Q: The target is nucleoside phosphorylase from Nonomuraea jabiensis.

Target sequence: MDPGGAQLTAKSLIDRLRPDYLLLTGICYGLREGEQQLGDILVCTQLRGIDHKKIVEPTPGTAVEISRGERVAPSVTLLDRCQTARLTKGTPKVHFGPMLSGSVLLNSPTARQELIDAHPDAIGGEMEAVGVYAAAAKKKVDWIVVKSVCDWGMGKNDDWHESASRNAAEFVRDVLLNGGLDQPPLRSA

Starting minibinder: MSDEPKSILIIFGDAPKKLKVDSKDFSVVNLPSKDEFGNEYFIVHLVRKENPEEYEKKVLSKL

The two are predicted to dock like this:
């Protein structure tokens, strides 16, 4: 194998490795500035794709957009492990809630507000999970998204990229070290 | 019920990170990779420690 050039997709890794669990982590944007701080951990309880929309016109001249992306729940087992990990430390804070996923970078107050209006209960969003979860679900791999807030989907800069990345990695390490993942998954085989 | 070790795939999104997990019950296999846009991410595949070298070879043979 070429040591400098192998390119793998998340789908191909899932297909070839068939892991018992998959955790997608990294950085994300937050949607709840009054309730969250940069560096906080967001644990996804429902993933919502935002790339797919339907335009409808119930009355001529009144076209509106309706979000038609999938809404899927992650592994209950992994959610439980994240709840346990949350209890081992008081900081950074850990929030549980719906998360948005789309292929377009969010860096616009107007676009951000449209997402909030369409998804008032969403706690944040990111750009990779929409491309990954279907492969995991099809292969009956328990999956979850756990990320750290690095910005608010507007006014982006790099100040928090490293700190948020570290916070996410440390939280995932806590999830792994608190046990329970060495048991058989509950999925049917 | 299988006696095979559990495996966990961890994908780091936007930025390179290192994840180090020291565990008496698990070995870590780090599989550096890139997505189709060249963004780096690390893949951690944890296994029970009883035969870590054998499991690492098994994992690598699947790639």
């Amino acid at each position: 194998m070429d040591p400098g050039g192998a390119q793998l997709t998340a789908k191909s890794l899932i297909d070839r490795l068939r892991p018992d669990y998959l955790l997608l982590t990294g950085i994300c944007y937050g949607l709840r500035e009054g309730e969250q701080q940069l560096g906080d951990i967001l644990v996804c309880t429902q993933l919502r794709g935002i790339d797919h929309k339907k335009i409808v016109e119930p009355t001529p001249g009144t076209a509106v957009e309706i979000s038609r992306g999938e809404r899927v729940a992650p592994s209950v087992t992994l959610l439980d492990r994240c709840q346990t990990a949350r209890l081992t430390k008081g900081t950074p804070k850990v929030h549980f809630g719906p998360m948005l996923s789309g292929s377009v970078l969010l860096n616009s107050p107007t676009a951000r507000q449209e997402l909030i209006d369409a998804h008032p209960d969403a706690i944040g969003g990111e750009m990779e999970a929409v491309g990954v979860y279907a492969a995991a679900a099809k292969k009956k791999v328990d999956w979850i998204v756990v990320k750290s807030v690095c910005d608010w989907g507007m006014g982006k800069n790099d100040d928090w990229h490293e700190s948020a990345s570290r916070n996410a990695a440390e939280f995932v390490r806590d999830v792994l070290l608190n046990g329970g993942l060495d048991q058989p998954p509950l999925r049917s085989a | 019920m299988s006696d095979e070790p559990k495996s966990i795939l961890i994908i780091f999104g936007d930025a390179p990170k290192k994840l180090k997990v020291d565990s008496k019950d698990f070995s870590v296999v780090n599989l550096p990779s890139k997505d189709e846009f060249g963004n780096e991410y690390f893949i951690v595949h944890l296994v029970r420690k009883e035969n870590p070298e054998e499991y690492e070879k098994k994992v690598l043979s699947k790639l």

A: All structures and binding effects here are inferred by computation, not observed.

Q: What consequence does p.Ile10Val/p.Phe12Pro/p.Lys34Arg have for binding?

A: Predicted binding weakens, and no reliable pose emerges. In the binder's first strand, Ile10 originally rests on target Val172, and Phe12 on target Thr25 and Ala169. Proline lacks a backbone NH and may disrupt this strand's pairing with the target.

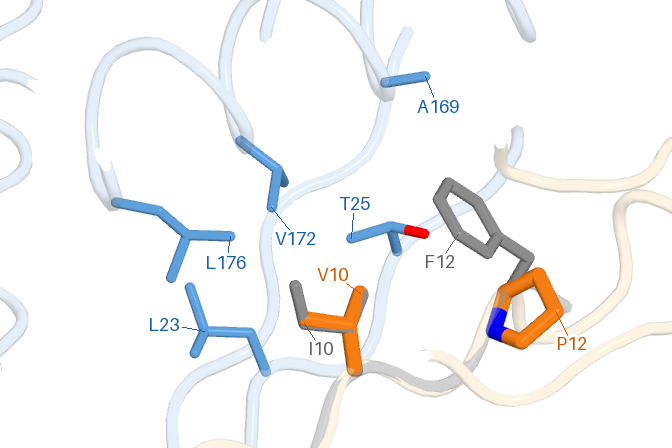
Binder p.Ile10Val/p.Phe12Pro near target Thr25, Ala169 and Val172, with old side chains gray, new ones orange and target residues blue. These views use one predicted model apiece and draw its polar contacts as dashes; some don't hold up in repeat predictions, and the text doesn't count them.

Q: Would p.Ile10Lys/p.Val21Ala/p.Tyr41Met be worth keeping?

A: No, modelled binding declines and the placement is uncertain. Lysine brings charge to a nonpolar spot beside target Val172, probably a poor match. The other mutations shrink side chains that lie against target Leu177 and Leu13, respectively.

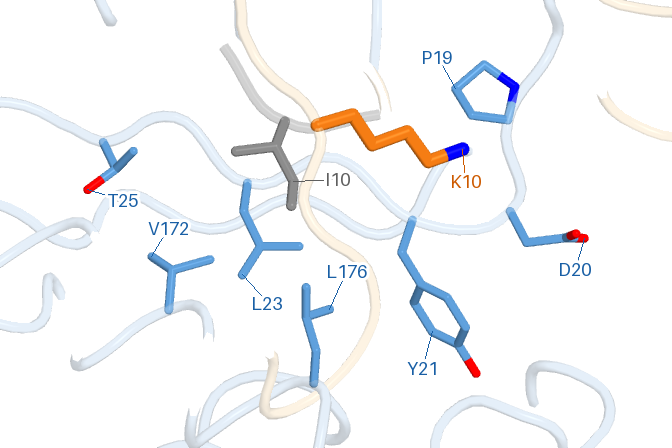
Binder p.Ile10Lys, overlaid on the earlier pose, near target Leu23, Val172 and Leu176.

Q: Does p.Lys6Asp/p.Gly13Lys/p.Asp14Pro favour or disfavour binding?

A: It strongly favours predicted binding and becomes the best design so far. The pose shifts. Binder Lys13 keeps glycine's backbone pairing with target Thr25 and adds a salt bridge to target Glu128, a plausible source of the gain. Binder Pro14 preserves the loop's contact with target Ile27. Binder Asp6 hydrogen-bonds through its backbone to target Asp20, despite their like charges.

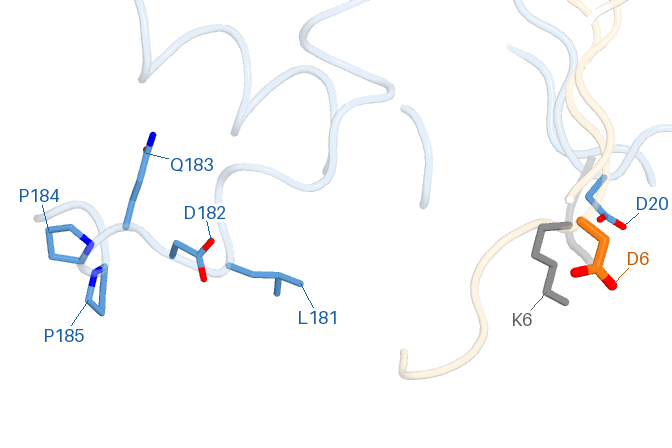
Binder p.Lys6Asp near target Asp20, Gln183, Pro184 and Pro185.

Q: Is p.Pro5Glu/p.Leu63Asp likely to be harmful?

A: Yes, it is predicted to be very harmful. Binder Pro5 nestles against target Asp20 and Tyr21, whereas glutamate only grazes Asp20. Trading a rigid ring for an acid near another acid may loosen this loop. The binder's last residue only brushes target Arg16 either way.

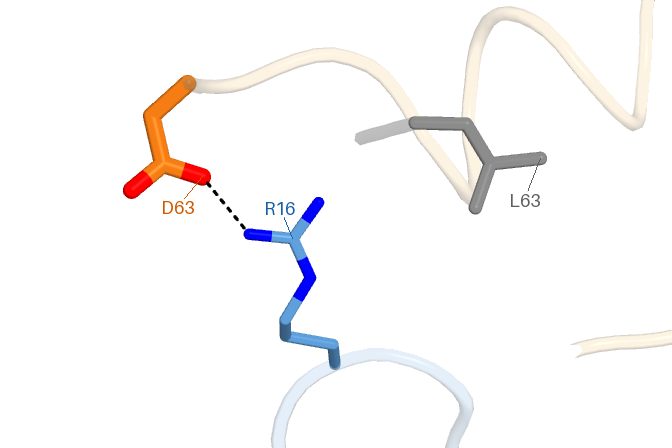
Binder p.Leu63Asp near target Arg16, with the old binder overlaid on the new pose.

Q: What does p.Asp6Lys/p.Ile10Phe do to binding?

A: Computed binding becomes much weaker. Restoring binder Lys6 removes the like-charge pairing with target Asp20, and binder Phe10 adds target Leu23 to isoleucine's contacts with Val172 and Leu176. These contacts do not explain the decline, though the ring may be too bulky.

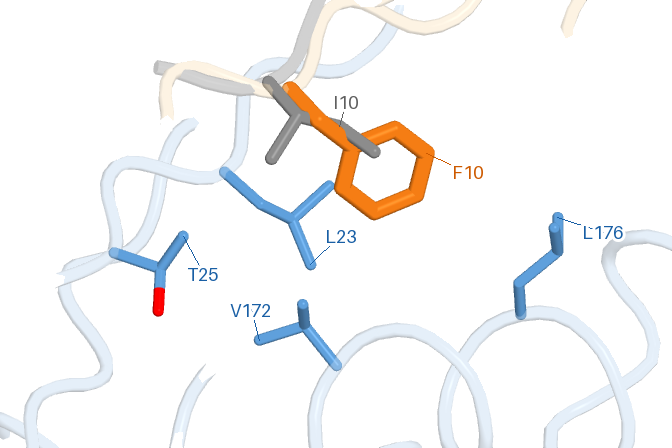
Binder p.Ile10Phe among target Leu23, Val172 and Leu176.

Q: If p.Ser33Leu/p.Tyr41Phe were adopted, would it be worth keeping?

A: Yes, predicted binding improves, making this the best design so far. In the binder's third strand, Phe41 trades tyrosine's hydrogen bond to the target Leu8 backbone for packing against target Leu8 and Leu13. In the second, Leu33 lightly touches both, where serine makes no lasting contact. Nonpolar groups seem to suit this helix face.

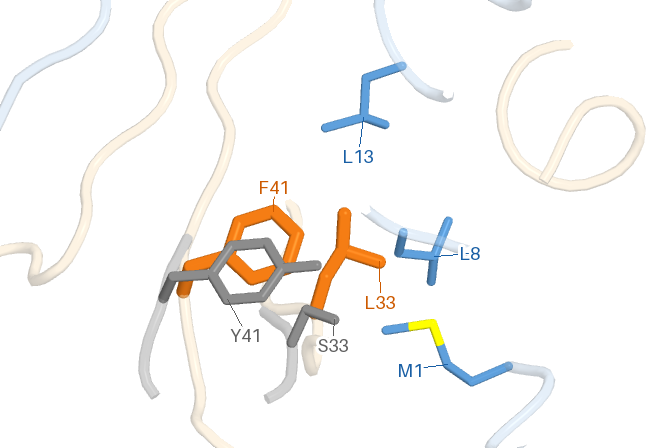
Binder p.Ser33Leu/p.Tyr41Phe near target Leu8 and Leu13.

Q: How does p.Ile10Ala/p.Leu33Ile/p.His45Phe bear on binding?

A: It disfavours binding in the prediction. Binder Ala10 scarcely reaches target Leu23, Val172 and Leu176, which isoleucine packs against, and binder Ile33 has no lasting contact. Binder Phe45 keeps histidine's contact with target Leu17 and adds Pro19, apparently without compensating.

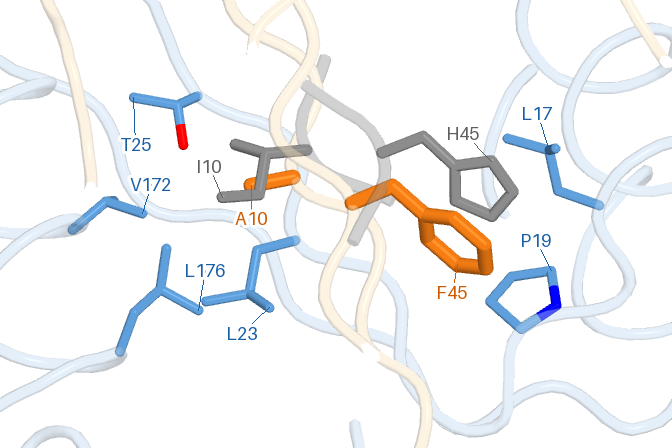
Binder p.Ile10Ala/p.His45Phe near target Leu17, Pro19, Leu23, Val172 and Leu176.

Q: Is p.Ile8Lys/p.Lys34Ile/p.Glu36Ser likely to hurt?

A: Yes, predicted binding falls sharply, with no dependable pose. Binder Ile8 lies against target Tyr21, Leu176 and Leu181, a greasy patch ill suited to charge. That is the likeliest cause, since binder Lys34 and Glu36 only skim the target.

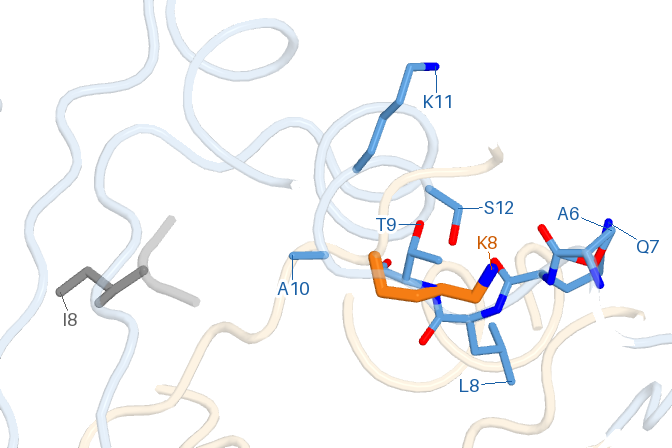
Binder p.Ile8Lys, overlaid on the earlier pose, with target Ala6 through Ser12.

Q: What follows from p.Leu9Lys/p.Arg48Glu?

A: Modelled binding becomes far weaker, and the binder finds no convincing position. Its Leu9 pairs with the target backbone while packing against target Leu17, Pro19 and Leu22, where burying lysine is probably costly. Binder Arg48 only brushes target Leu181 beforehand.

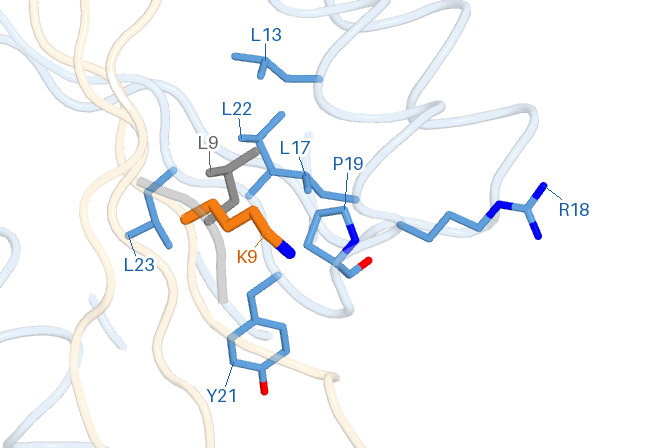
Binder p.Leu9Lys, overlaid on the earlier pose, near target Leu17, Pro19 and Leu22.

Q: Would p.Glu4Trp/p.Leu9Val be worth adopting?

A: No, predicted binding declines. Binder Trp4 spreads over a target patch including Tyr21, Arg81 and Leu176, where glutamate has no stable contact. Binder Val9 keeps the backbone pairing but loses target Leu17 and Leu22, which may outweigh that addition.

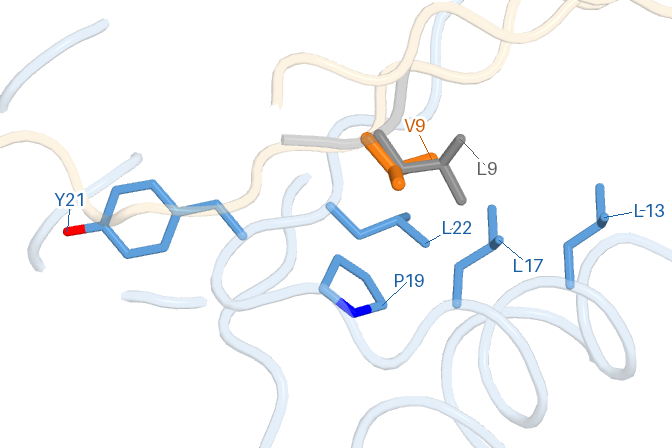
Binder p.Leu9Val near target Leu17, Pro19 and Leu22.

Q: Does p.Ser7Gly/p.Ile8Ala/p.Asp22Ile work for or against binding?

A: It works strongly against predicted binding, leaving the pose unresolved. Binder Ser7 pairs with the backbone of target Asp20 and Tyr21, and flexible glycine may fray that pairing. Alanine removes most of the binder side chain covering target Tyr21, Leu176 and Leu181. Binder Asp22 has little contact to lose.

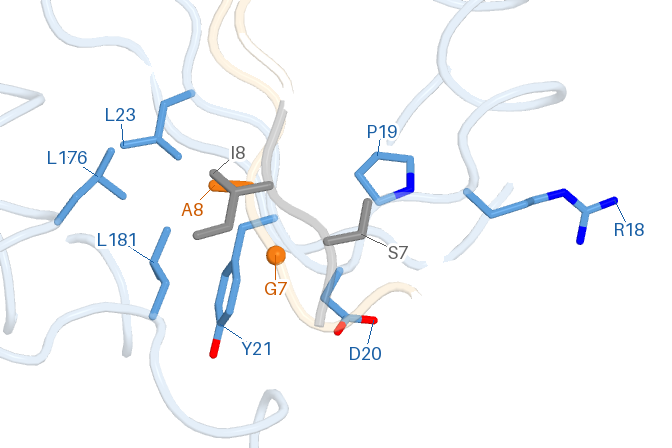
Binder p.Ser7Gly/p.Ile8Ala near target Asp20, Tyr21, Leu176 and Leu181.

Q: Is harm likely from p.Pro5Phe/p.Phe12Tyr/p.Leu19Ile?

A: Yes, the predicted harm is large. Binder Phe5, like glutamate earlier, loses target Tyr21, and binder Asp6 loses its hydrogen bond to target Asp20, suggesting that proline shapes this loop. Binder Tyr12 retains target Thr25 and Ala169, while binder Ile19 gives up a faint touch on Ala169.

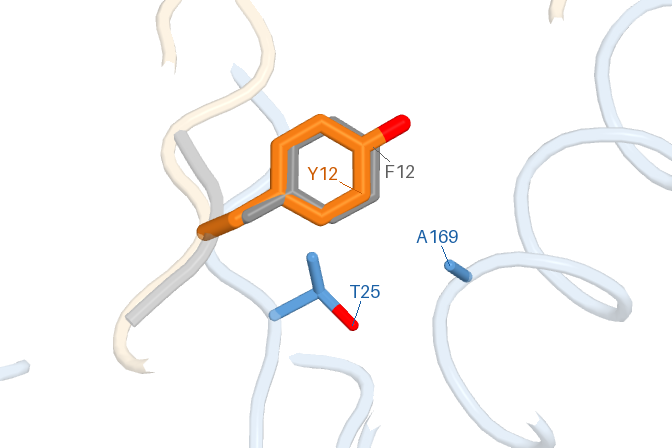
Binder p.Phe12Tyr beside target Thr25 and Ala169.

Q: What consequence does p.Glu4Leu/p.Phe26Tyr have?

A: Computed binding becomes stronger, giving a new best design so far. Binder Leu4 settles against target Arg81 and Leu176, adding nonpolar contact that glutamate lacks, while binder Tyr26 gives up phenylalanine's contact with target Leu181. The pose also shifts, letting binder Asp35 hydrogen-bond to target Thr9, so neither mutation alone can be credited.

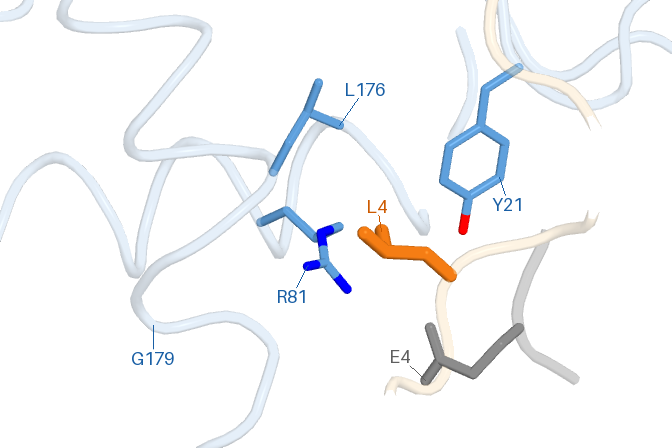
Binder p.Glu4Leu near target Arg81 and Leu176.

Q: Is p.Leu19Val/p.Asn30Gln/p.Tyr55Phe worth keeping?

A: No, expected binding declines. Binder residue 19 only grazes target Ala169 either way, and residues 30 and 55 have no lasting contact. The salt bridge to target Glu128 and hydrogen bond to target Thr9 disappear, but the mutated residues' contacts do not show why.

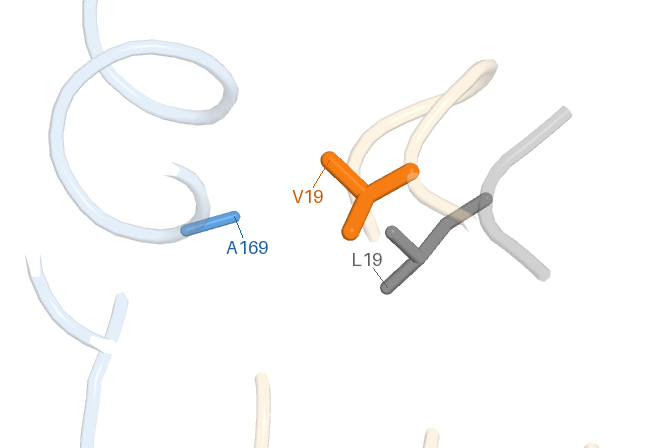
Binder p.Leu19Val near target Ala169.

Q: Does p.Met1Tyr/p.Pro16Ala/p.Leu33Met favour binding?

A: It disfavours predicted binding. The binder's Pro16 loop leans on target Ser165, Arg166 and Ala169, whereas alanine just brushes Ser165. The pose shifts, and contacts with target Glu162 and the bridge to Glu128 vanish, perhaps because the loop slackens. Binder Met33 exchanges target Leu13 for Leu8, and binder residue 1 remains unengaged.

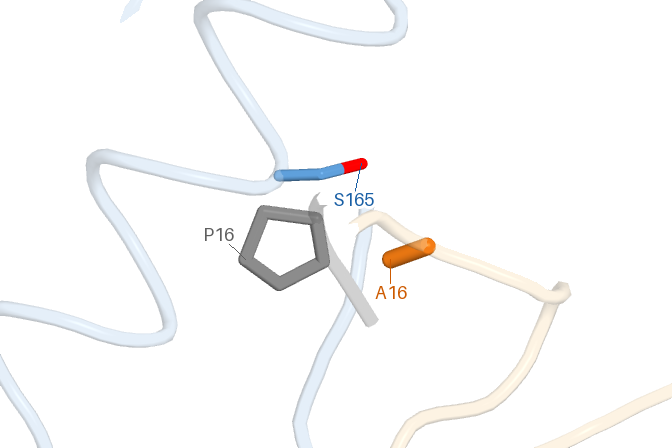
Binder p.Pro16Ala near target Ser165, with the old binder overlaid on the new pose.

Q: Is p.Phe42Gly/p.His45Val likely to be harmful?

A: Yes, the prediction indicates harm. Binder Val45 hardly reaches target Leu17, which histidine packs against. Binder Phe42 has no stable target contact, but glycine could destabilise its strand. The pose shifts, and the bridge to target Glu128 is lost.

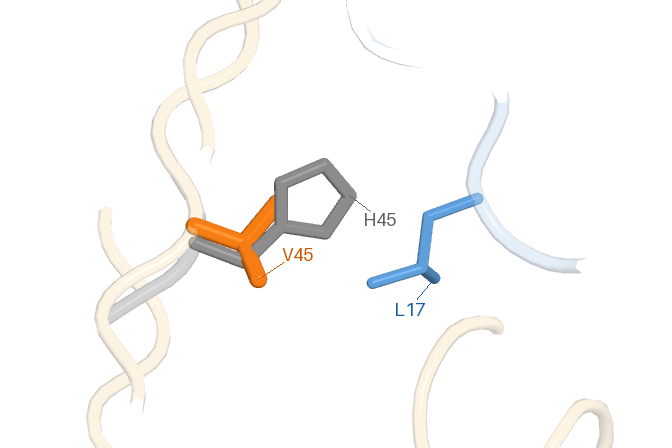
Binder p.His45Val near target Leu17.

Q: Which design comes out best?

A: The one carrying p.Glu4Leu/p.Lys6Asp/p.Gly13Lys/p.Asp14Pro/p.Phe26Tyr/p.Ser33Leu/p.Tyr41Phe. It is predicted to bind far better than the start, with a confidently modelled interface.

Final sequence: MSDLPDSILIIFKPAPKKLKVDSKDYSVVNLPLKDEFGNEFFIVHLVRKENPEEYEKKVLSKL

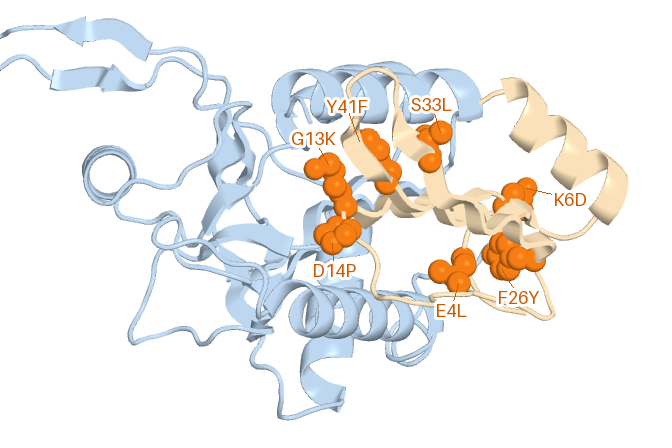
The final complex, with the target pale blue, the binder pale orange and side chains differing from the start as orange spheres.

Q: What does this target want from a binder?

A: The predictions favour a strand, binder residues 7 to 13, paired with the target backbone from Asp20 to Thr25. It needs substantial nonpolar side chains: Ile8 and Ile10 toward target Leu176, Leu9 and Ile11 toward target Leu22, and Phe12 on target Ala169. At its end, Lys13 supplies a positive charge for target Glu128.

Around that strand, the favoured binder has prolines at 5, 14 and 16, leucine at 4 against target Arg81 and Leu176, nonpolar residues at 33 and 41 along the target's first helix, and His45 on target Leu17.

The predictions argue against charged or smaller side chains at binder positions 8 to 10, extra bulk at 10, glycine or proline within the strands, and replacing Pro5 or Pro16. Every step combines mutations, so these individual preferences remain inferences.